The target is UPF0125 protein SAMN04488068_3108, from Pseudomonadota.

Target sequence: MPPIDVSVVYAGENDVVRVALVLPDGACLGDALAASGLVERYALGDVTGRTGVYGRLRGNDEPLQQGDRVEIYRPLRADPKVSRRQRAKRRPR

Starting nanobody binder, numbered sequentially along its chain: QVQLQESGGGLVQAGGSLRLSCTTSGRTSDIVQLSWFRQAPGEEREFVGAIVLPIDKTYYADSVKGRFTISRDNAKNTFYLQMNSLKTEDTAVYYCAARLVTLVSSGGPDIYWGQGTQVTVSS

Folding the sequences together gives this model.
């Protein structure tokens, strides 16, 4: 089967870094994270609960499709899509 | 700004072994993944395997698991594909590739390819 083209992005404080990957058909989000090297390169630690595809949180076992962009999120503070409802219960500064 | 050169291709009988080398040069500190692909005539380029830097974790296509091994020698800017138990289906031009961390704003290429080396497995 043809391989899939995917990418992994990490939005740092002042810039966004990206790695484009070609993976076997059937690869999962965890495969893309491992192949990207970004967790190690930027010392991100455990990213469980902070990864997604197209703005939707997804875990390591999530299958990927051609063209998917895997996103590694910073800890929750400034993501308006994720934090909007939660903001009413917290008083962040 | 990264150059890659494959070597070690040739003719080998089925069941035999061959080791390919890929030497990298240029801005090698930005490389996050080194990988091997192959392409048989009339087919799409197929992923073979990769090594994630700097931890050297390896990842392989199912068709080659247990038979192919990737390793590297950082002092020589070289990584290898050891191919054992070769089959006629492994006949292809083999390419090495390097993937770099890029800034999204830069728009530059995020993968660099070698020119390829022919592997032919005879029955």
């Amino acid at each position: 089967m043809p391989p899939i083209d995917v990418s992994v992005v990490y939005a740092g404080e002042n810039d966004v870094v990206r790695v484009a990957l070609v993976l076997p058909d059937g690869a999962c989000l965890g495969d893309a994270l491992a192949a990207s090297g970004l967790v190690e390169r930027y010392a991100l630690g455990d990213v469980t609960g902070r990864t997604g595809v197209y703005g939707r949180l997804r875990g390591n076992d999530e299958p990927l499709q051609q063209g998917d962009r895997v996103e590694i999120y910073r800890p929750l503070r400034a993501d308006p899509k994720v934090s909007r409802r939660q903001r009413a219960k917290r008083r962040p500064r | 700004q990264v150059q890659l050169q494959e070597s070690g291709g040739g003719l080998v009988q089925a069941g035999g072994s061959l080791r390919l080398s890929c030497t990298t040069s240029g801005r090698t500190s930005d490389i996050v993944q080194l990988s091997w692909f192959r392409q048989a005539p009339g087919e799409e380029r197929e992923f073979v395997g990769a090594i994630v830097l700097p931890i050297d974790k390896t990842y392989y296509a199912d068709s080659v698991k247990g038979r192919f091994t990737i390793s590297r020698d950082n002092a020589k800017n070289t990584f290898y594909l050891q191919m054992n138990s070769l089959k006629t289906e492994d006949t292809a031009v083999y390419y090495c590739a390097a993937r770099l961390v890029t800034l999204v704003s830069s728009g530059g290429p995020d993968i660099y390819w070698g020119q390829g080396t022919q592997v032919t497995v005879s029955s």

Every structure and every shift in binding described here is computed rather than measured.

Q: Is the effect of V52F/V101D on affinity positive, negative, or null?

A: Strongly negative, by prediction, so the starting binder remains the parent sequence. In the binder, Val52 of CDR2 rests against target Ala34 and Ala35, and Val101 of CDR3 against target Val17, Arg41 and Tyr42. The variant cannot be placed reliably on the target. Burying a charged aspartate may be costly, but this step cannot separate the two changes.

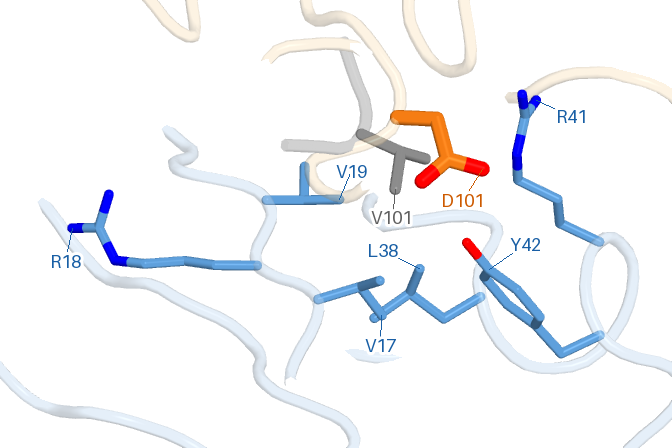
V101D laid onto the parent's pose, with the old side chain gray, the new one orange, and target residues including Val17, Arg41 and Tyr42 blue. Throughout, dashed lines are the polar contacts of just the one model drawn; the discussion ignores those that don't recur across predictions.

Q: Does R99L make this nanobody a weaker binder?

A: No, predicted binding is about the same, and the change is not kept. Arg99 in CDR3 hydrogen-bonds to the backbone of target Ala20 and leans on target Leu21. Leucine retains only the Leu21 contact, while binder Ser105 gains a hydrogen bond to target Asp15. The arginine's bond appears dispensable.

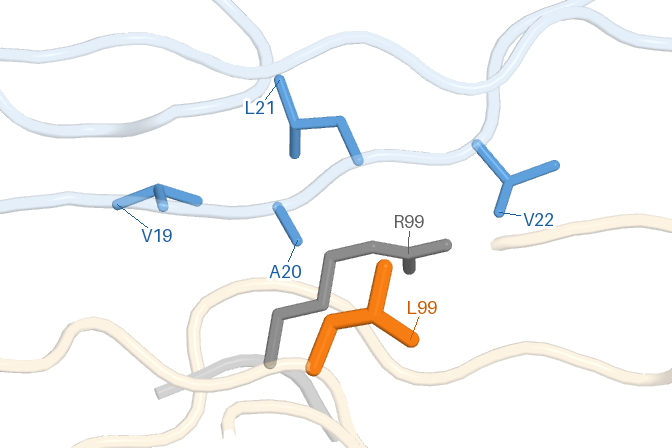
R99L beside target Val19, Ala20, Leu21 and Val22.

Q: Would Y59G strengthen how the binder grips the target?

A: No, it weakens the modelled grip and is dropped. Tyr59 in CDR2 lies against target Leu23 and Pro24, whereas the glycine variant has no dependable placement. Losing the ring probably removes useful nonpolar contact.

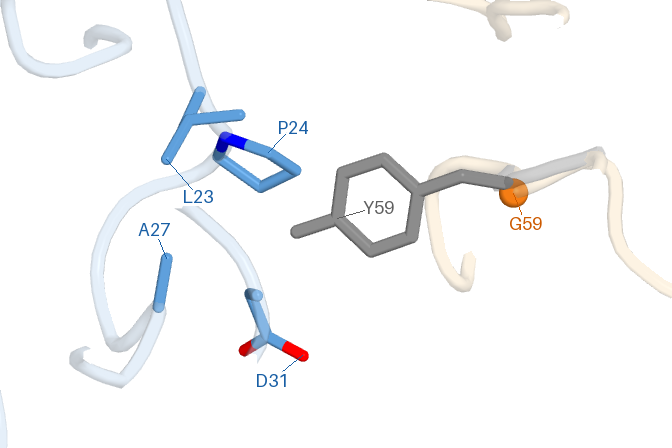
Y59G laid onto the parent's pose, near target Leu23, Pro24, Ala27 and Asp31.

Q: Is the effect of L103E positive, negative, or null?

A: Essentially null in the prediction, so Leu103 stays. This CDR3 residue touches target Asp15, and so does glutamate, despite their like charges. New contacts from binder Arg99 to target Val22 and binder Ser105 to target Asp15 may offset the repulsion.

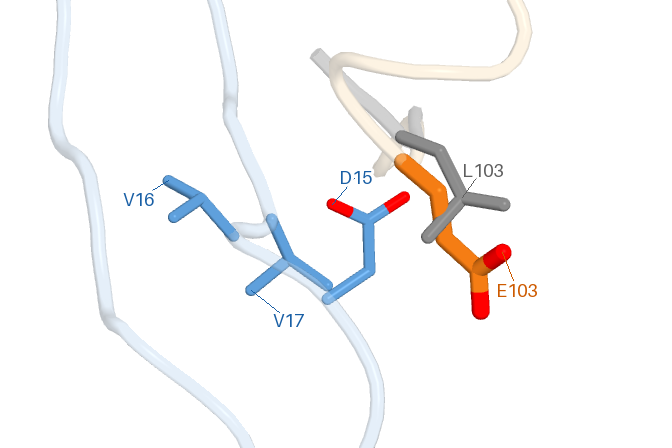
L103E beside target Asp15, Val16 and Val17.

Q: Does D30A weaken binding?

A: No, computed binding holds level, and the parent sequence stands. Asp30 in CDR1 forms a salt bridge with target Arg41, which alanine hardly reaches. The backbone of binder Ile31 picks up a hydrogen bond to that arginine, perhaps compensating.

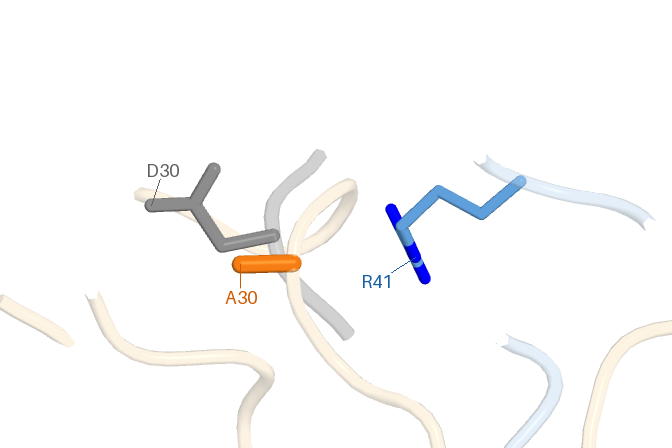
D30A beside target Arg41.

Q: Would S29T tighten the grip?

A: No, predicted binding stays roughly where it was, and Ser29 remains. This CDR1 position hydrogen-bonds to target Arg41 through its backbone, which threonine also does.

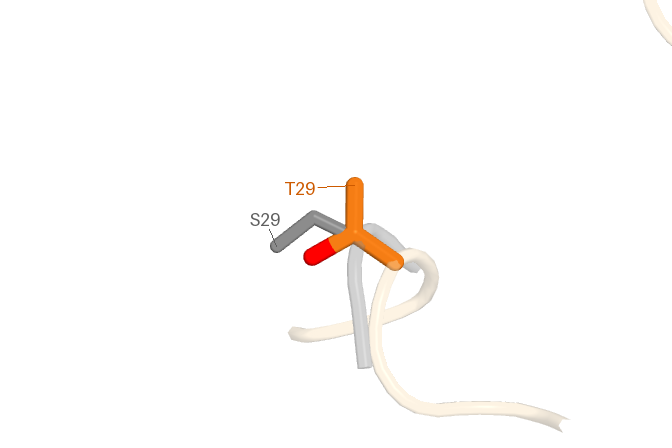
S29T, with no target residue close enough to draw.

Q: Is the effect of L100F on affinity positive, negative, or null?

A: About null, as modelled, so it is not adopted. Leu100 in CDR3 only grazes target Arg18 and Val19, and phenylalanine merely extends that light contact to Ala20. A hydrogen bond from binder Ser105 to target Asp15 appears without evident benefit.

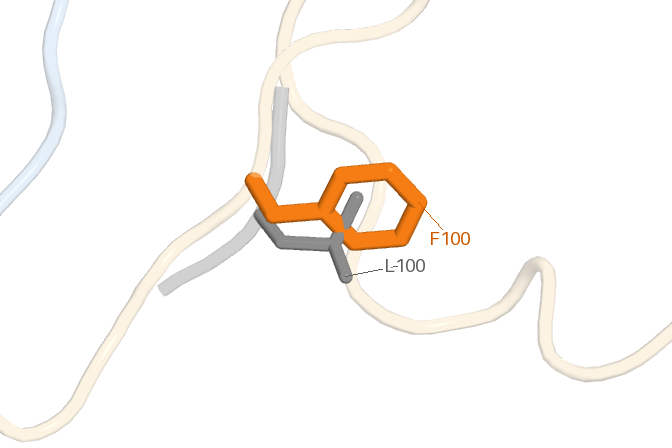
L100F, with no target residue within drawing range.

Q: Does R99F make the nanobody a weaker binder?

A: No, it is predicted to be a stronger one, and R99F enters the parent sequence. The binder gives up its hydrogen bond to the target Ala20 backbone, but the ring lies across Ala20, Leu21 and Val22. An aromatic face plausibly suits this nonpolar target strand. Removing the charge seems insufficient, since leucine brings no gain.

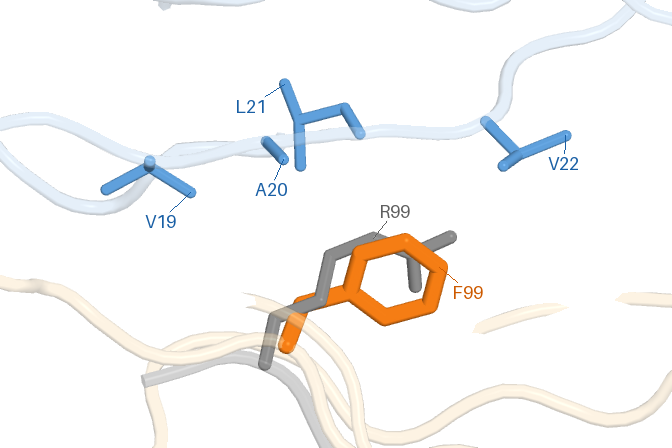
R99F beside target Val19, Ala20, Leu21 and Val22.

Q: Would F99V strengthen the grip?

A: No, expected binding is much the same, and Phe99 is retained. Valine trades the ring's packing for a light touch on target Val19 and Ala20, while binder Gln33 gains a hydrogen bond to the backbone of target Ala35. That may compensate, though the contacts do not fully explain why valine does so well.

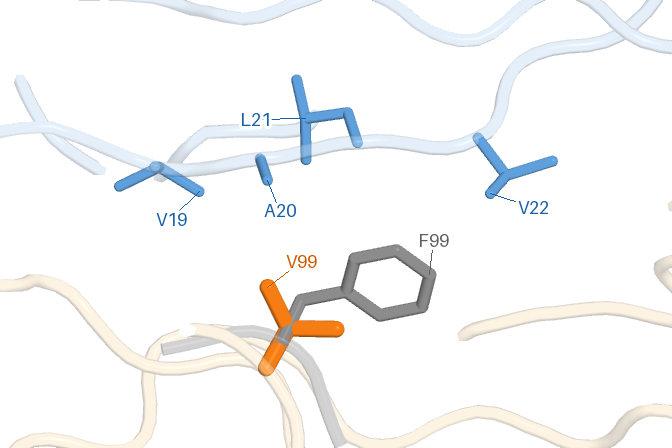
F99V beside target residues Val19 through Val22.

Q: Is the effect of F99A positive, negative, or null?

A: Negative, by prediction, so Phe99 stays. The ring covers target Ala20 through Val22, whereas alanine just brushes Val19 through Leu21. Unlike the valine variant, this one gains nothing elsewhere, which may leave the lost packing uncompensated.

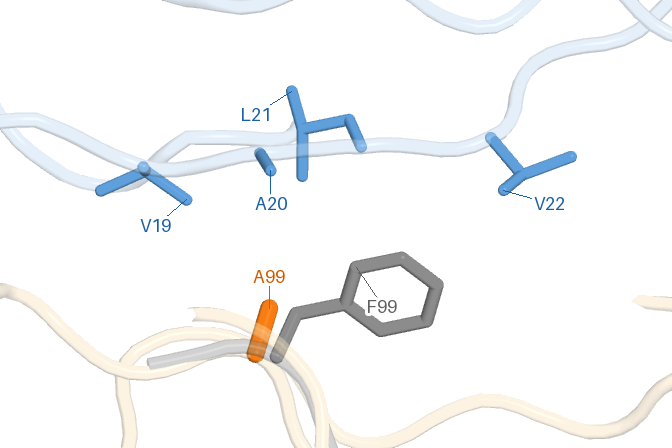
F99A beside target residues Val19 through Val22.

Q: Does L100M/V101E make for a weaker binder?

A: Yes, predicted binding is weaker, and both changes are dropped. Binder Met100, like leucine, only skims the target. Binder Val101 sits among target Val17, Val19, Leu38, Arg41 and Tyr42; glutamate loses Leu38 but adds a salt bridge to Arg41 and a hydrogen bond to Tyr42. These may not repay the cost of stripping water from a charge, although neither change is tested alone.

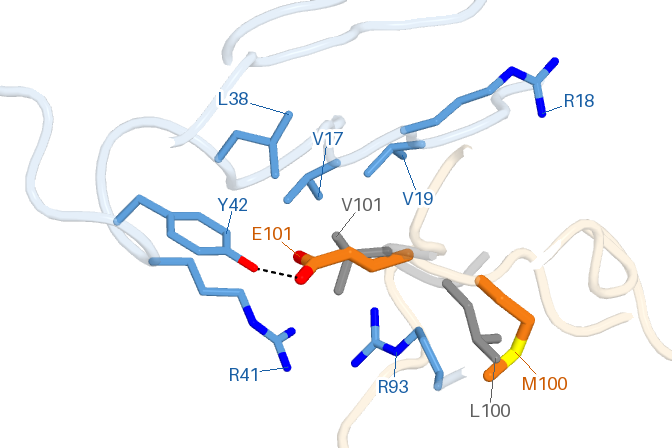
L100M/V101E with target residues including Val17, Val19, Leu38, Arg41 and Tyr42.

Q: Would Y59I strengthen the binder's hold?

A: No, the computed hold weakens, and Tyr59 remains. In the current parent sequence, this tyrosine contacts target Ala35, and so does isoleucine. The contacts leave the loss unexplained, but together with the glycine result it suggests that tyrosine's shape or hydroxyl matters.

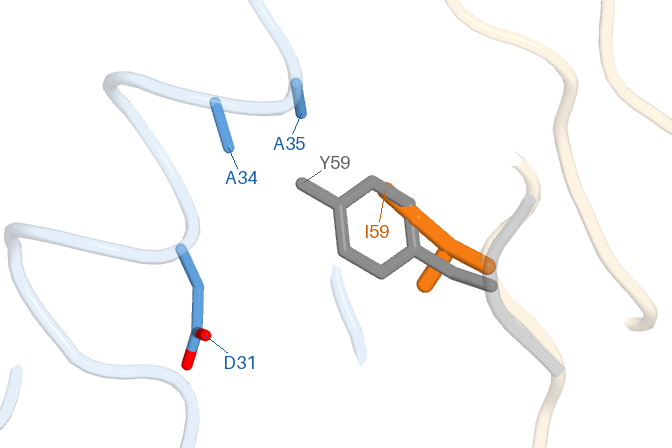
Y59I beside target Asp31, Ala34 and Ala35.

Q: Is the effect of G108E on affinity positive, negative, or null?

A: Positive in the prediction, and G108E joins R99F in the parent sequence. Neither residue at this CDR3 position makes lasting contact with the target, so contacts offer no explanation. An effect on loop shape or overall charge is possible.

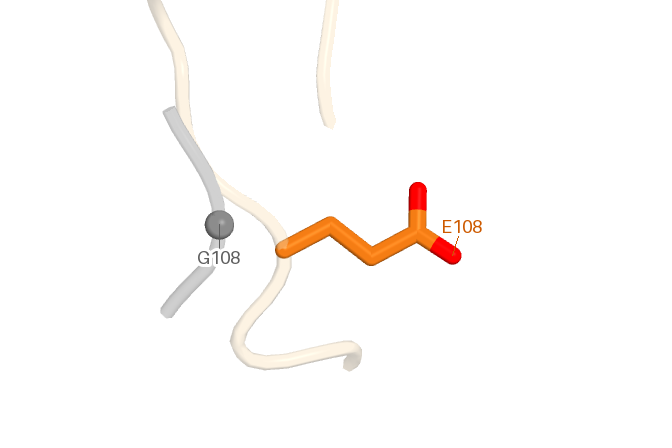
G108E, with no target residue near enough to show.

Q: Does V52F/V101P make the nanobody a weaker binder?

A: No, modelled binding is stronger, and both changes are carried forward. Binder Phe52 keeps valine's contact with target Ala35 and also reaches Val22 and Leu23. Binder Pro101 meets target Val19, Leu38 and Arg41, as valine does.

Elsewhere, binder Pro54 settles against target Gly37 and binder Asp30 against target Arg41, while binder Arg27 brings a like charge near that arginine. Three binder-to-target contacts disappear: the Ser29 bond to Arg41, Val32 packing with Val19, and one Thr102 bond to Arg18. The ring may fill nonpolar space while proline stiffens CDR3, but neither can be credited alone. V52F also features in the first step, which points to aspartate as the problem there, although the parent sequence differs.

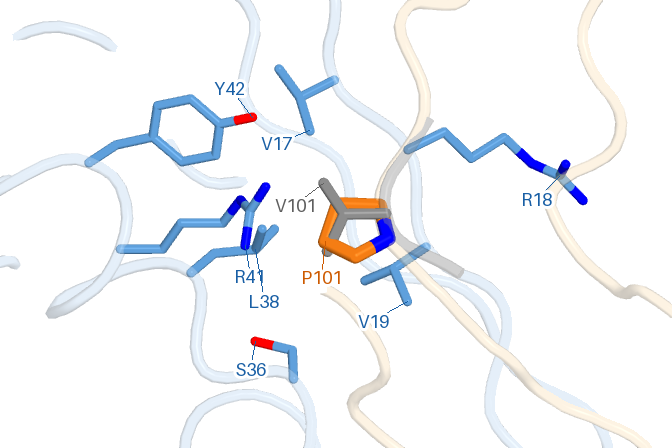
V101P among target residues including Val19, Leu38, Arg41 and Tyr42.

Q: Would S105K strengthen the grip?

A: No, predicted binding hardly moves, and Ser105 stays. Its hydrogen bond from CDR3 to target Asp15 becomes a salt bridge with lysine. Water may compete for this loop aspartate, leaving little to choose between the two.

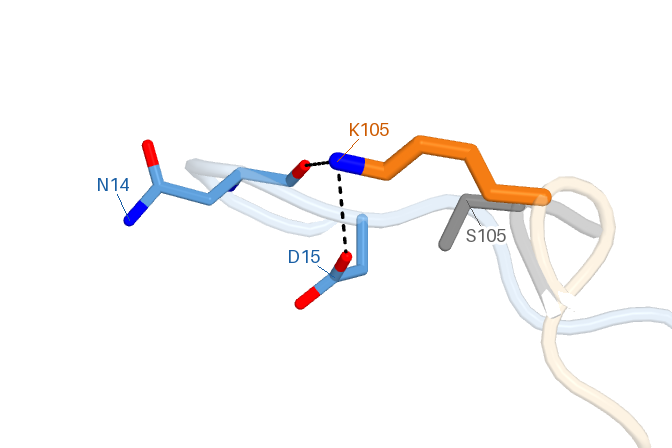
S105K beside target Asn14 and Asp15.

Q: Is the effect of L103K positive, negative, or null?

A: Roughly null, as computed, so Leu103 remains. Lysine rests against target Asp15 as leucine does, without forming a salt bridge. Since glutamate is also tolerated, charge seems to matter little here.

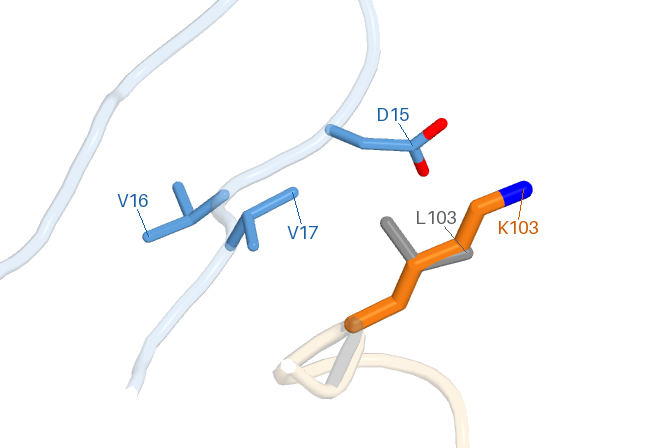
L103K beside target Asp15, Val16 and Val17.

Q: Does S105H weaken binding?

A: No, expected binding is about unchanged, and the change is not kept. Histidine preserves serine's hydrogen bond to target Asp15 and adds packing against it, while binder Asp110 gains contact with target Ala20. These additions appear to contribute little.

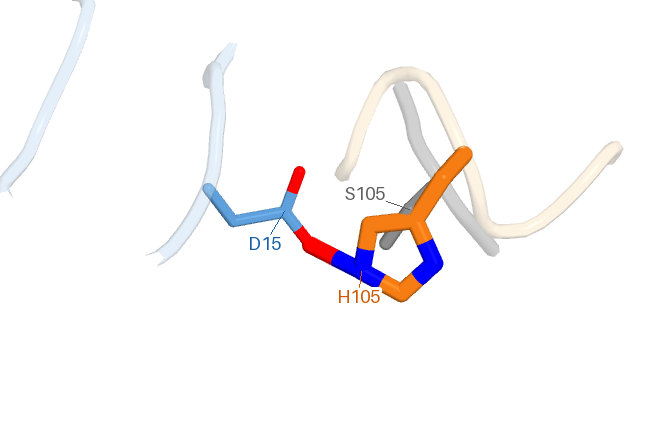
S105H beside target Asp15.

The best design overall carries V52F/R99F/V101P/G108E. It is predicted to bind far better than the start, and its interface is modelled with confidence.

Final sequence: QVQLQESGGGLVQAGGSLRLSCTTSGRTSDIVQLSWFRQAPGEEREFVGAIFLPIDKTYYADSVKGRFTISRDNAKNTFYLQMNSLKTEDTAVYYCAAFLPTLVSSGEPDIYWGQGTQVTVSS

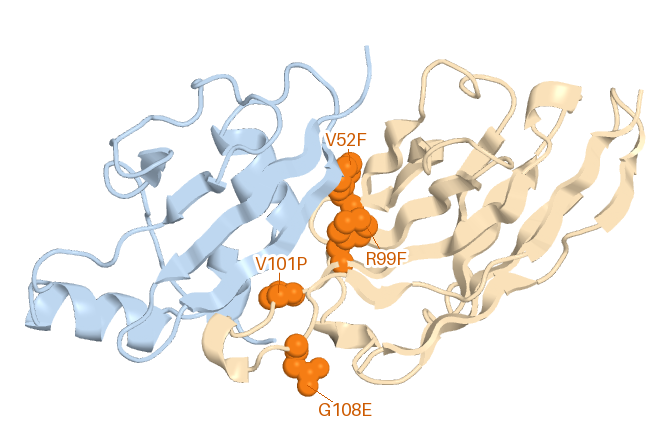
The final complex, with the target pale blue, the binder pale orange, and side chains that differ from the start as orange spheres.

The predictions favor a binder that covers the target's nonpolar strand from Val19 to Leu23 and the nearby helical residues Ala35 and Leu38. On the binder, that means phenylalanine at 99, with valine comparable, tyrosine at 59, and Phe52 paired with Pro101. Glutamate at 108 is also favored, for reasons the contacts do not reveal.

Around this core, binder Thr102 and Val104 pair backbone to backbone with target Arg18 and Val16, and binder Asp110 forms a salt bridge with target Arg18, though no step tests these positions. The changes tried at binder positions 29, 30, 103 and 105, and phenylalanine at 100, make little predicted difference. The predictions disfavor alanine at 99 and glycine or isoleucine at 59. They also suggest avoiding an acidic side chain at 101, even with target Arg41 nearby, although that evidence comes only from paired changes.